# A Nanobody Against a SnoaL-like Domain Protein

A tryptophan, its broad ring projecting from a helix, was the landmark of this site on a SnoaL-like domain protein from Erythrobacteraceae. Facing it was a nanobody of 118 residues. Every structure and binding outcome here was computed, and none was measured.

Target: MSIDQFAKDFTAAVREDRADDYTAMWADDIVSCEPGEGPMSRCEGREQLQQKHDWWNANAEVHSFECAGPYVVGDQFAVNYSMDVTMDGERNEFHETAIYTVRDGKIAEERFFYPTGE

Starting nanobody: EVKLVESGGGLVQPGGSLRLSCAASGFTLDFHKVGWYRQTPGKQRDLVADINLFGFTKYGDSVKGRFTISRDNTKNTVYLQMNSLKPEDTAVYYCAARLSANSPYDYWGQGTQVTVSS

Numbering ran sequentially along each chain, which made that tryptophan Trp55. The binder's Phe31, in CDR1, and Leu53 and Phe54, in CDR2, each touched both it and Met40 of a neighboring target loop. The binder's Lys33 and Arg98 formed salt bridges with target Asp88. Each variant was built from, and compared with, the best design so far, the incumbent.

## The contacts around target Met40 and Asp88

Taken alone, Asp30→Asn was predicted to bind less tightly than the starting design. In CDR1, the aspartate had rested against target Pro39 and Met40. Asparagine kept its shape without its charge, but the variant could not be placed reliably, leaving the cause open.

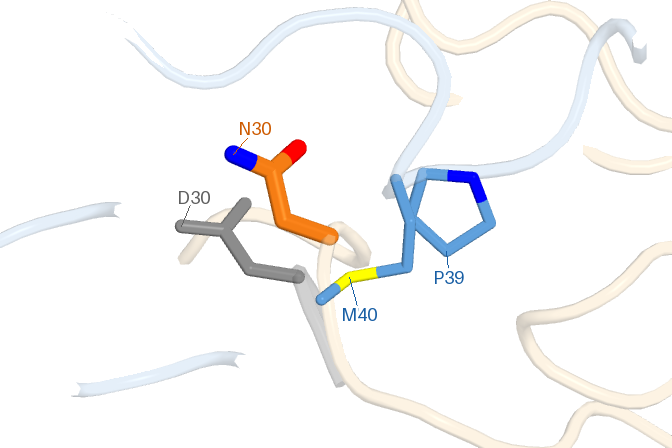
Asp30→Asn near target Pro39 and Met40, with the old side chain gray, the new one orange and target residues blue. The close-ups each come from a single predicted structure, whose polar contacts are dashed; the text follows the consensus of the predictions, so the two can differ.

Versus the incumbent, Lys33→Arg with Asn102→Thr was probably the weaker binder, by prediction. Lys33 had paired with target Asp88, and Asn102, in CDR3, had hydrogen-bonded to the backbone of target Gly89. Arginine preserved the charge, yet no dependable complex emerged, and neither substitution could be singled out.

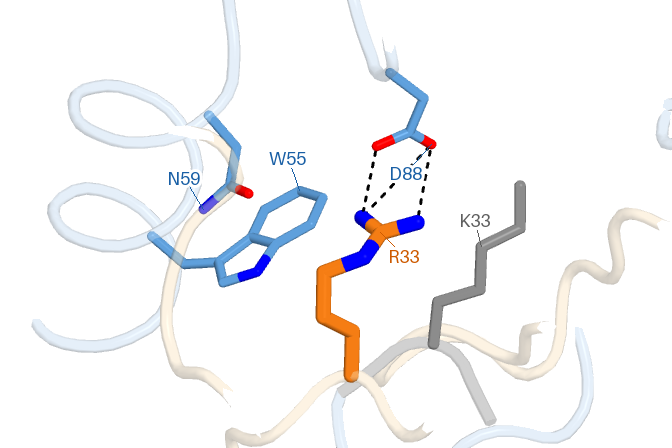
Lys33→Arg beside target Trp55, Asn59 and Asp88.

The variant with Phe31→Ser and Leu99→Thr was expected to lose affinity. Phe31 had lain against target Met40, Gln51 and Trp55, while Leu99, in CDR3, only grazed Trp55 and Asn59. Shrinking both may have removed too much nonpolar surface, though the new arrangement was uncertain.

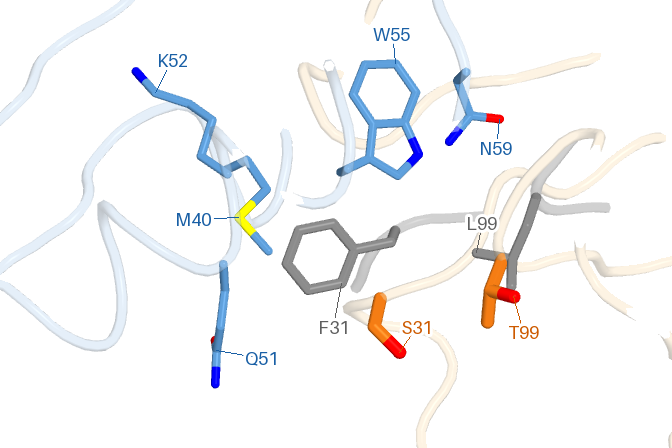
Phe31→Ser and Leu99→Thr near target Met40, Gln51, Trp55 and Asn59.

Our model estimated that Asp30→Asn with Leu53→Pro diminished binding. Leu53 had contacted target Met40 and Trp55 and shared a backbone hydrogen bond with Met40. No trustworthy structure showed how proline would sit there, and the starting design remained the incumbent.

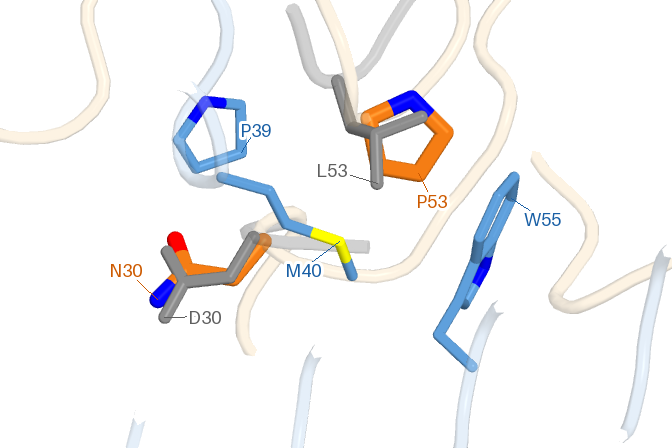
Leu53→Pro and Asp30→Asn beside target Pro39, Met40 and Trp55.

## The target helix and its neighboring loops

Against the target, Leu99→Tyr made for a far better predicted binder, and it became the incumbent. Where leucine had hardly reached the helix, tyrosine settled against target Trp55, and its backbone hydrogen-bonded to target Asn59. The larger aromatic surface plausibly suited the tryptophan, enough to outweigh two lost hydrogen bonds, from binder Asn73 and Asn102 to the backbones of target Glu37 and Gly89.

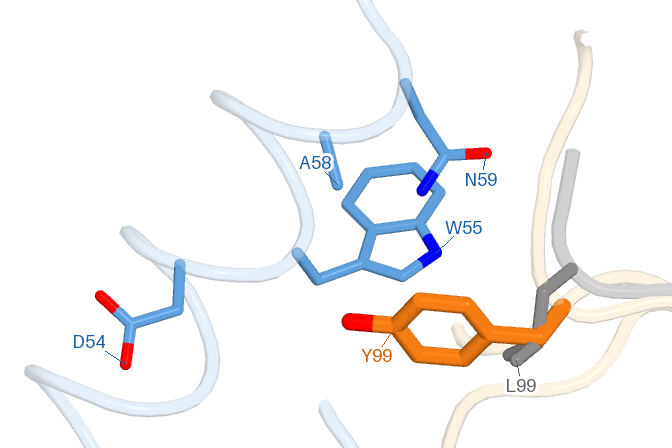
Leu99→Tyr beside target Asp54, Trp55, Ala58 and Asn59.

Asp30→Arg with Leu53→Ala rendered the binder far less potent in the prediction. One substitution reversed a charge beside target Pro39, and the other removed most of a side chain touching Met40 and Trp55. Either could have mattered, and the complex was too uncertain to tell.

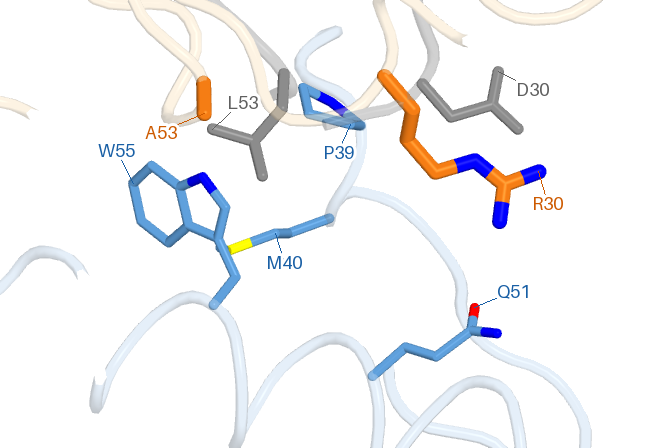
Leu53→Ala and Asp30→Arg near target Pro39, Met40, Gln51 and Trp55.

Asp30→Asn with Leu53→Pro, now alongside Tyr99, was predicted to bind far less tightly than the incumbent. Both positions had bordered the target's Met40 loop, and again the variant found no convincing placement. The tyrosine evidently did not make this pair acceptable.

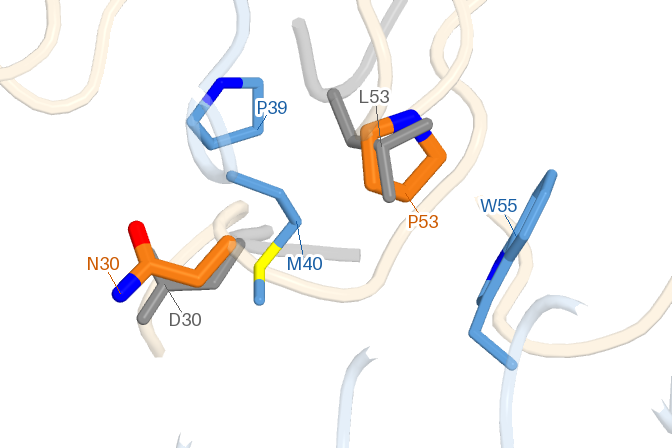
Leu53→Pro and Asp30→Asn with target Pro39, Met40 and Trp55.

Versus the incumbent, Ser100→Asn with Ala101→Ser was modelled as probably the stronger binder, and both CDR3 substitutions were carried forward. Ser100 had merely brushed target Ala58 and Asn59, whereas the longer asparagine hydrogen-bonded to the Ala58 backbone. Ser101 kept alanine's backbone bond to Asn59 and its contact with target Asp88, while its hydroxyl added bonds to Asn59 and the Asp88 backbone. Polar side chains seemed to suit this polar edge, though the credit could not be divided.

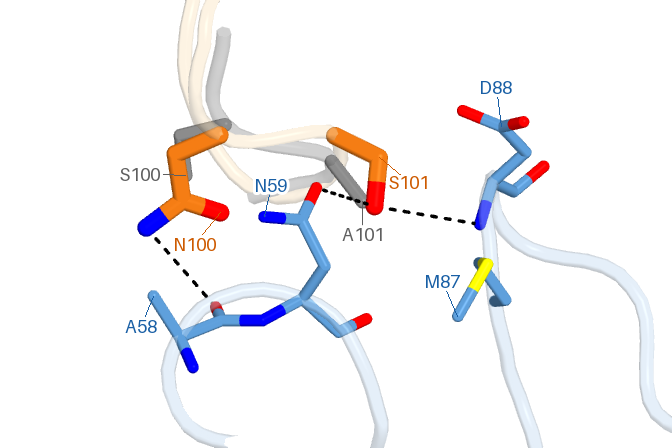
Ala101→Ser and Ser100→Asn beside target Ala58, Asn59, Met87 and Asp88.

## CDR1 and CDR2 along the target's Met40 loop

On this new background, Asp30→Asn with Leu53→Pro was expected to lose affinity. Both positions kept their contacts, but binder Phe31 traded its packing against target Trp55 for a backbone hydrogen bond to it, and Ser101 lost its bond to the target's Asp88 backbone. The cost may therefore have arisen away from the substituted residues.

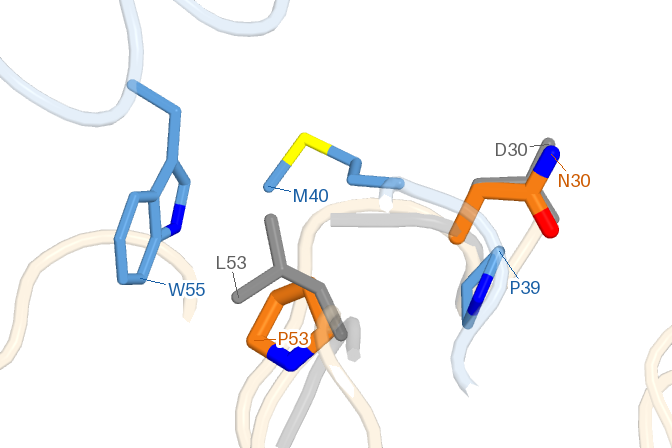
Leu53→Pro and Asp30→Asn facing target Pro39, Met40 and Trp55.

Our model estimated that Lys33→Tyr with Phe54→Tyr greatly diminished binding. Lys33 had supplied a charge to target Asp88. Phe54 had nestled among target Glu34, Met40, Lys52 and Trp55, its backbone bonded to Glu37, Gly38 and Ser41. A lost salt bridge or a crowded hydroxyl might have been responsible, but no reliable structure settled it.

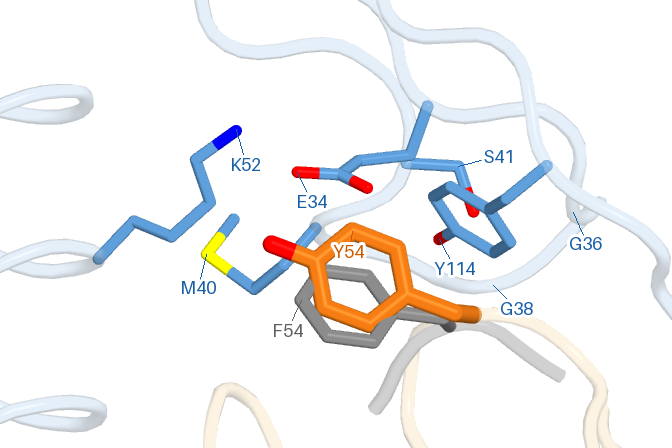
Phe54→Tyr, laid onto the earlier design's pose, among target Glu34, Met40, Ser41, Lys52 and Tyr114.

Leu53→Pro by itself made for a far worse predicted binder. Proline retained leucine's contacts with target Met40 and Trp55, including the backbone bond to Met40. However, binder Phe31 again exchanged packing on Trp55 for a backbone bond, and Tyr99 lost a hydrogen bond it had by then acquired to the Trp55 backbone. The rigid proline perhaps altered how these rings met the tryptophan.

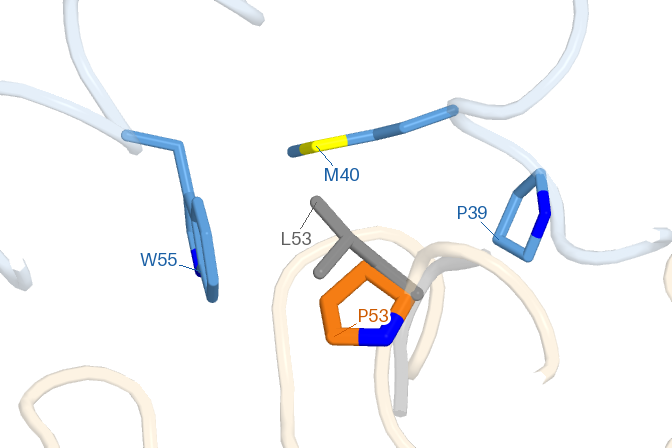
Leu53→Pro beside target Pro39, Met40 and Trp55.

Asp30→Asn rendered the binder less potent, by computation. Asparagine kept the contact with target Pro39 and added one with Met40, so contacts did not explain the loss. A preference for negative charge was one possible reading.

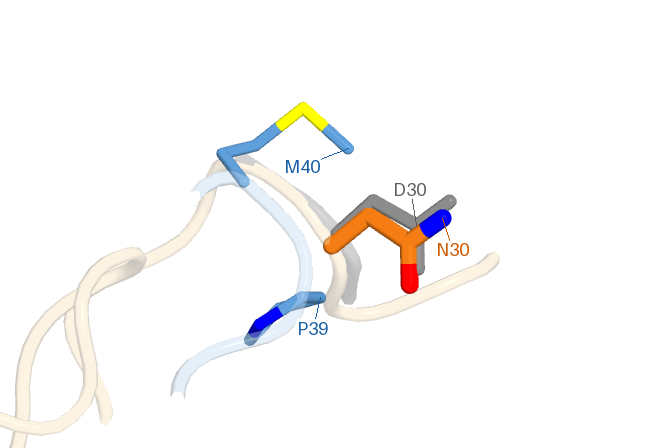
Asp30→Asn beside target Pro39 and Met40.

## Target Trp55 and the rim of the interface

Taken together, Leu53→Ile and Asn102→Gly were predicted to loosen binding greatly. Isoleucine preserved leucine's contacts, while position 102 went from skimming target Ala58 and Asn59 to skimming Asp88. Binder Tyr99 and Asn100 both lost their bonds to the helix backbone. Isoleucine's branching or glycine's flexibility could have unsettled them.

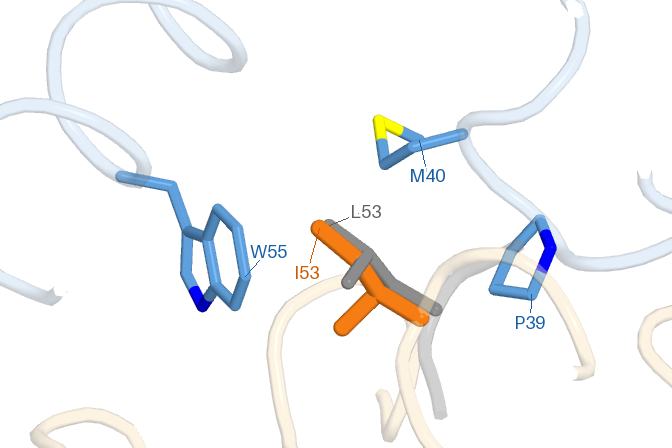
Leu53→Ile near target Pro39, Met40 and Trp55.

Versus the incumbent, Asp30→Asn with Tyr99→Arg was probably much the weaker binder in the model. Besides neutralizing the residue next to target Pro39, it replaced the ring that had packed against and hydrogen-bonded to target Trp55. A flexible, charged chain may have been a poor stand-in, although its placement remained unresolved.

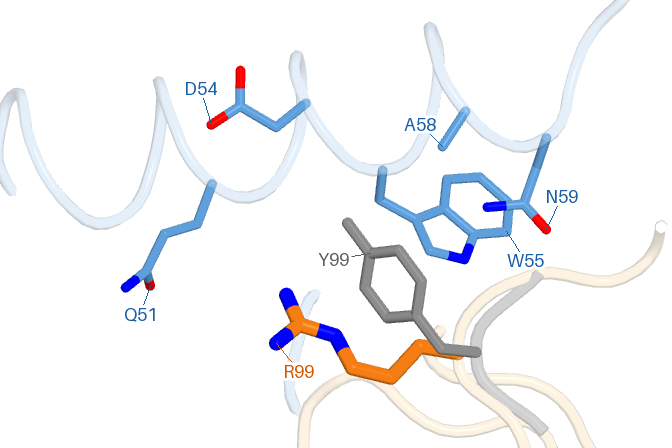
Tyr99→Arg near target Gln51, Asp54, Trp55, Ala58 and Asn59.

The variant with Asp30→Leu and Leu53→Val was expected to lose a great deal of affinity. Both new residues kept the old contacts, yet target Trp55 lost its packing with binder Phe31 and the bond from Tyr99 to its backbone. Once more, a loss coincided with changes around the tryptophan.

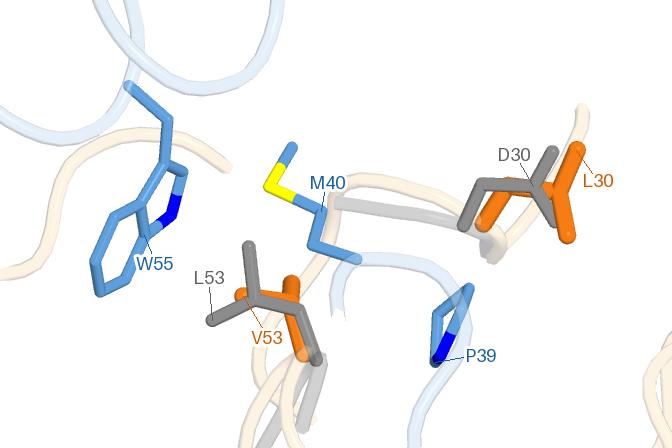
Leu53→Val and Asp30→Leu beside target Pro39, Met40 and Trp55.

Our model estimated that Asp30→Tyr with Arg98→Asn sharply diminished binding. The first put a bulky ring where aspartate had met target Pro39, and the second removed the CDR3 charge paired with target Asp88. Without a credible complex, both remained suspects.

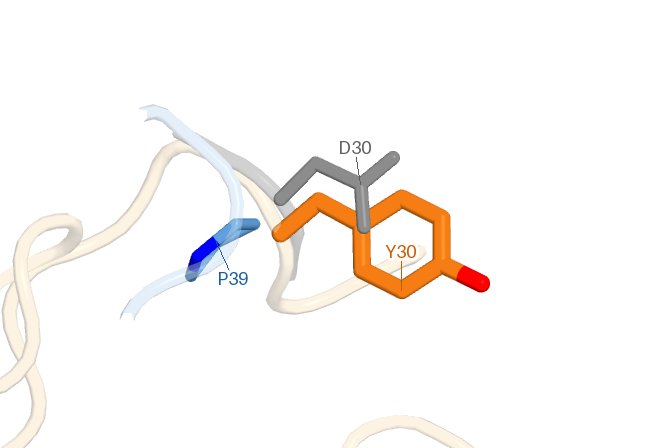
Asp30→Tyr beside target Pro39.

Against the target, Asn102→Thr made for a worse predicted binder. Asparagine had lightly touched target Ala58 and Asn59, whereas threonine held no steady contact. The shorter, branched side chain may have lacked the reach.

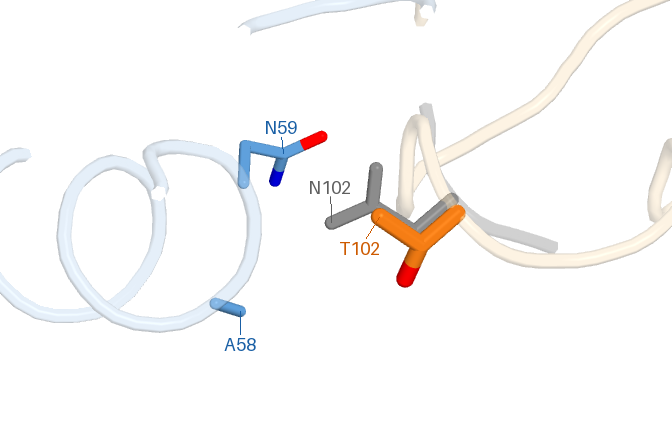
Asn102→Thr near target Ala58 and Asn59.

Phe31→Thr with Leu53→Pro rendered the binder more potent in the prediction, and both were kept. Threonine gave up phenylalanine's packing against target Met40 and Trp55, stayed against Gln51, and bonded to Trp55 through its backbone. Proline preserved leucine's contacts. Binder Tyr99 gained contact with target Ala58, while Ser101 lost its bond to the target's Asp88 backbone. Since proline alone had fared far worse on this same incumbent, the smaller residue at 31 apparently accommodated it. Threonine was never tried alone.

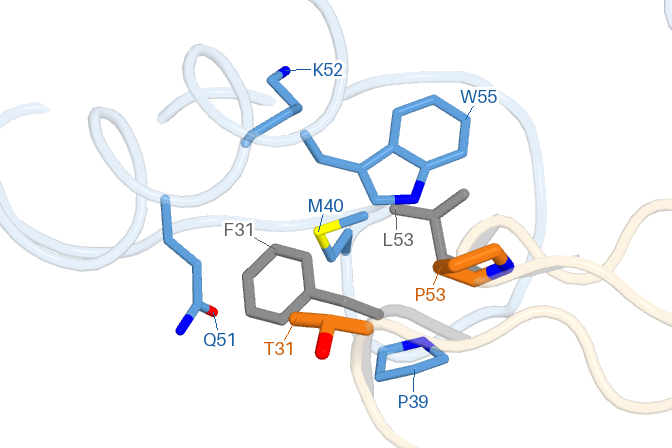
Leu53→Pro and Phe31→Thr among target Pro39, Met40, Gln51, Lys52 and Trp55.

## The whole interface

That variant was the best overall, with a confidently modelled interface and far better predicted binding than the start. It carried Phe31→Thr, Leu53→Pro, Leu99→Tyr, Ser100→Asn and Ala101→Ser.

Final nanobody: EVKLVESGGGLVQPGGSLRLSCAASGFTLDTHKVGWYRQTPGKQRDLVADINPFGFTKYGDSVKGRFTISRDNTKNTVYLQMNSLKPEDTAVYYCAARYNSNSPYDYWGQGTQVTVSS

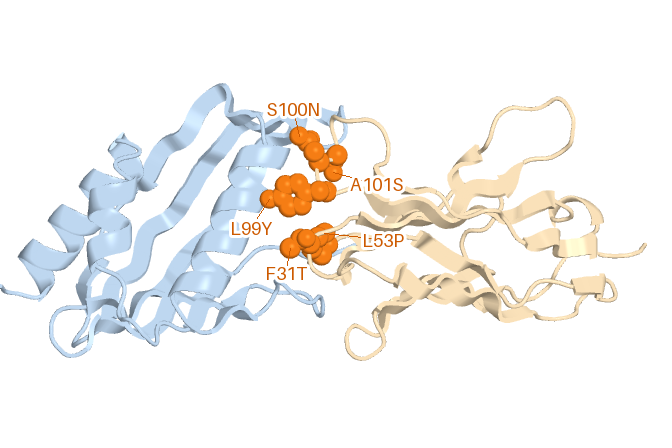
The final complex, with the target pale blue, the binder pale orange and side chains that differ from the start as orange spheres.

What did this target want? The predictions favored an aromatic tyrosine at binder position 99 against target Trp55, followed by polar Asn100, Ser101 and Asn102 for hydrogen bonds around target Ala58, Asn59 and Asp88. They favored compact Thr31 and Pro53 as a pair.

The favored designs also kept positive Lys33 and Arg98 at target Asp88, and Phe54 against the target's Met40 loop, though these were only ever changed alongside other positions. Binder Phe56, against target Pro35, Gly36, Tyr114 and Thr116, went untested, as did framework Arg71 and Asn73 beside target Pro39.

The predictions argued against replacing the binder's Asp30, even with asparagine, against threonine at 102, and against changing Leu53 while Phe31 remained.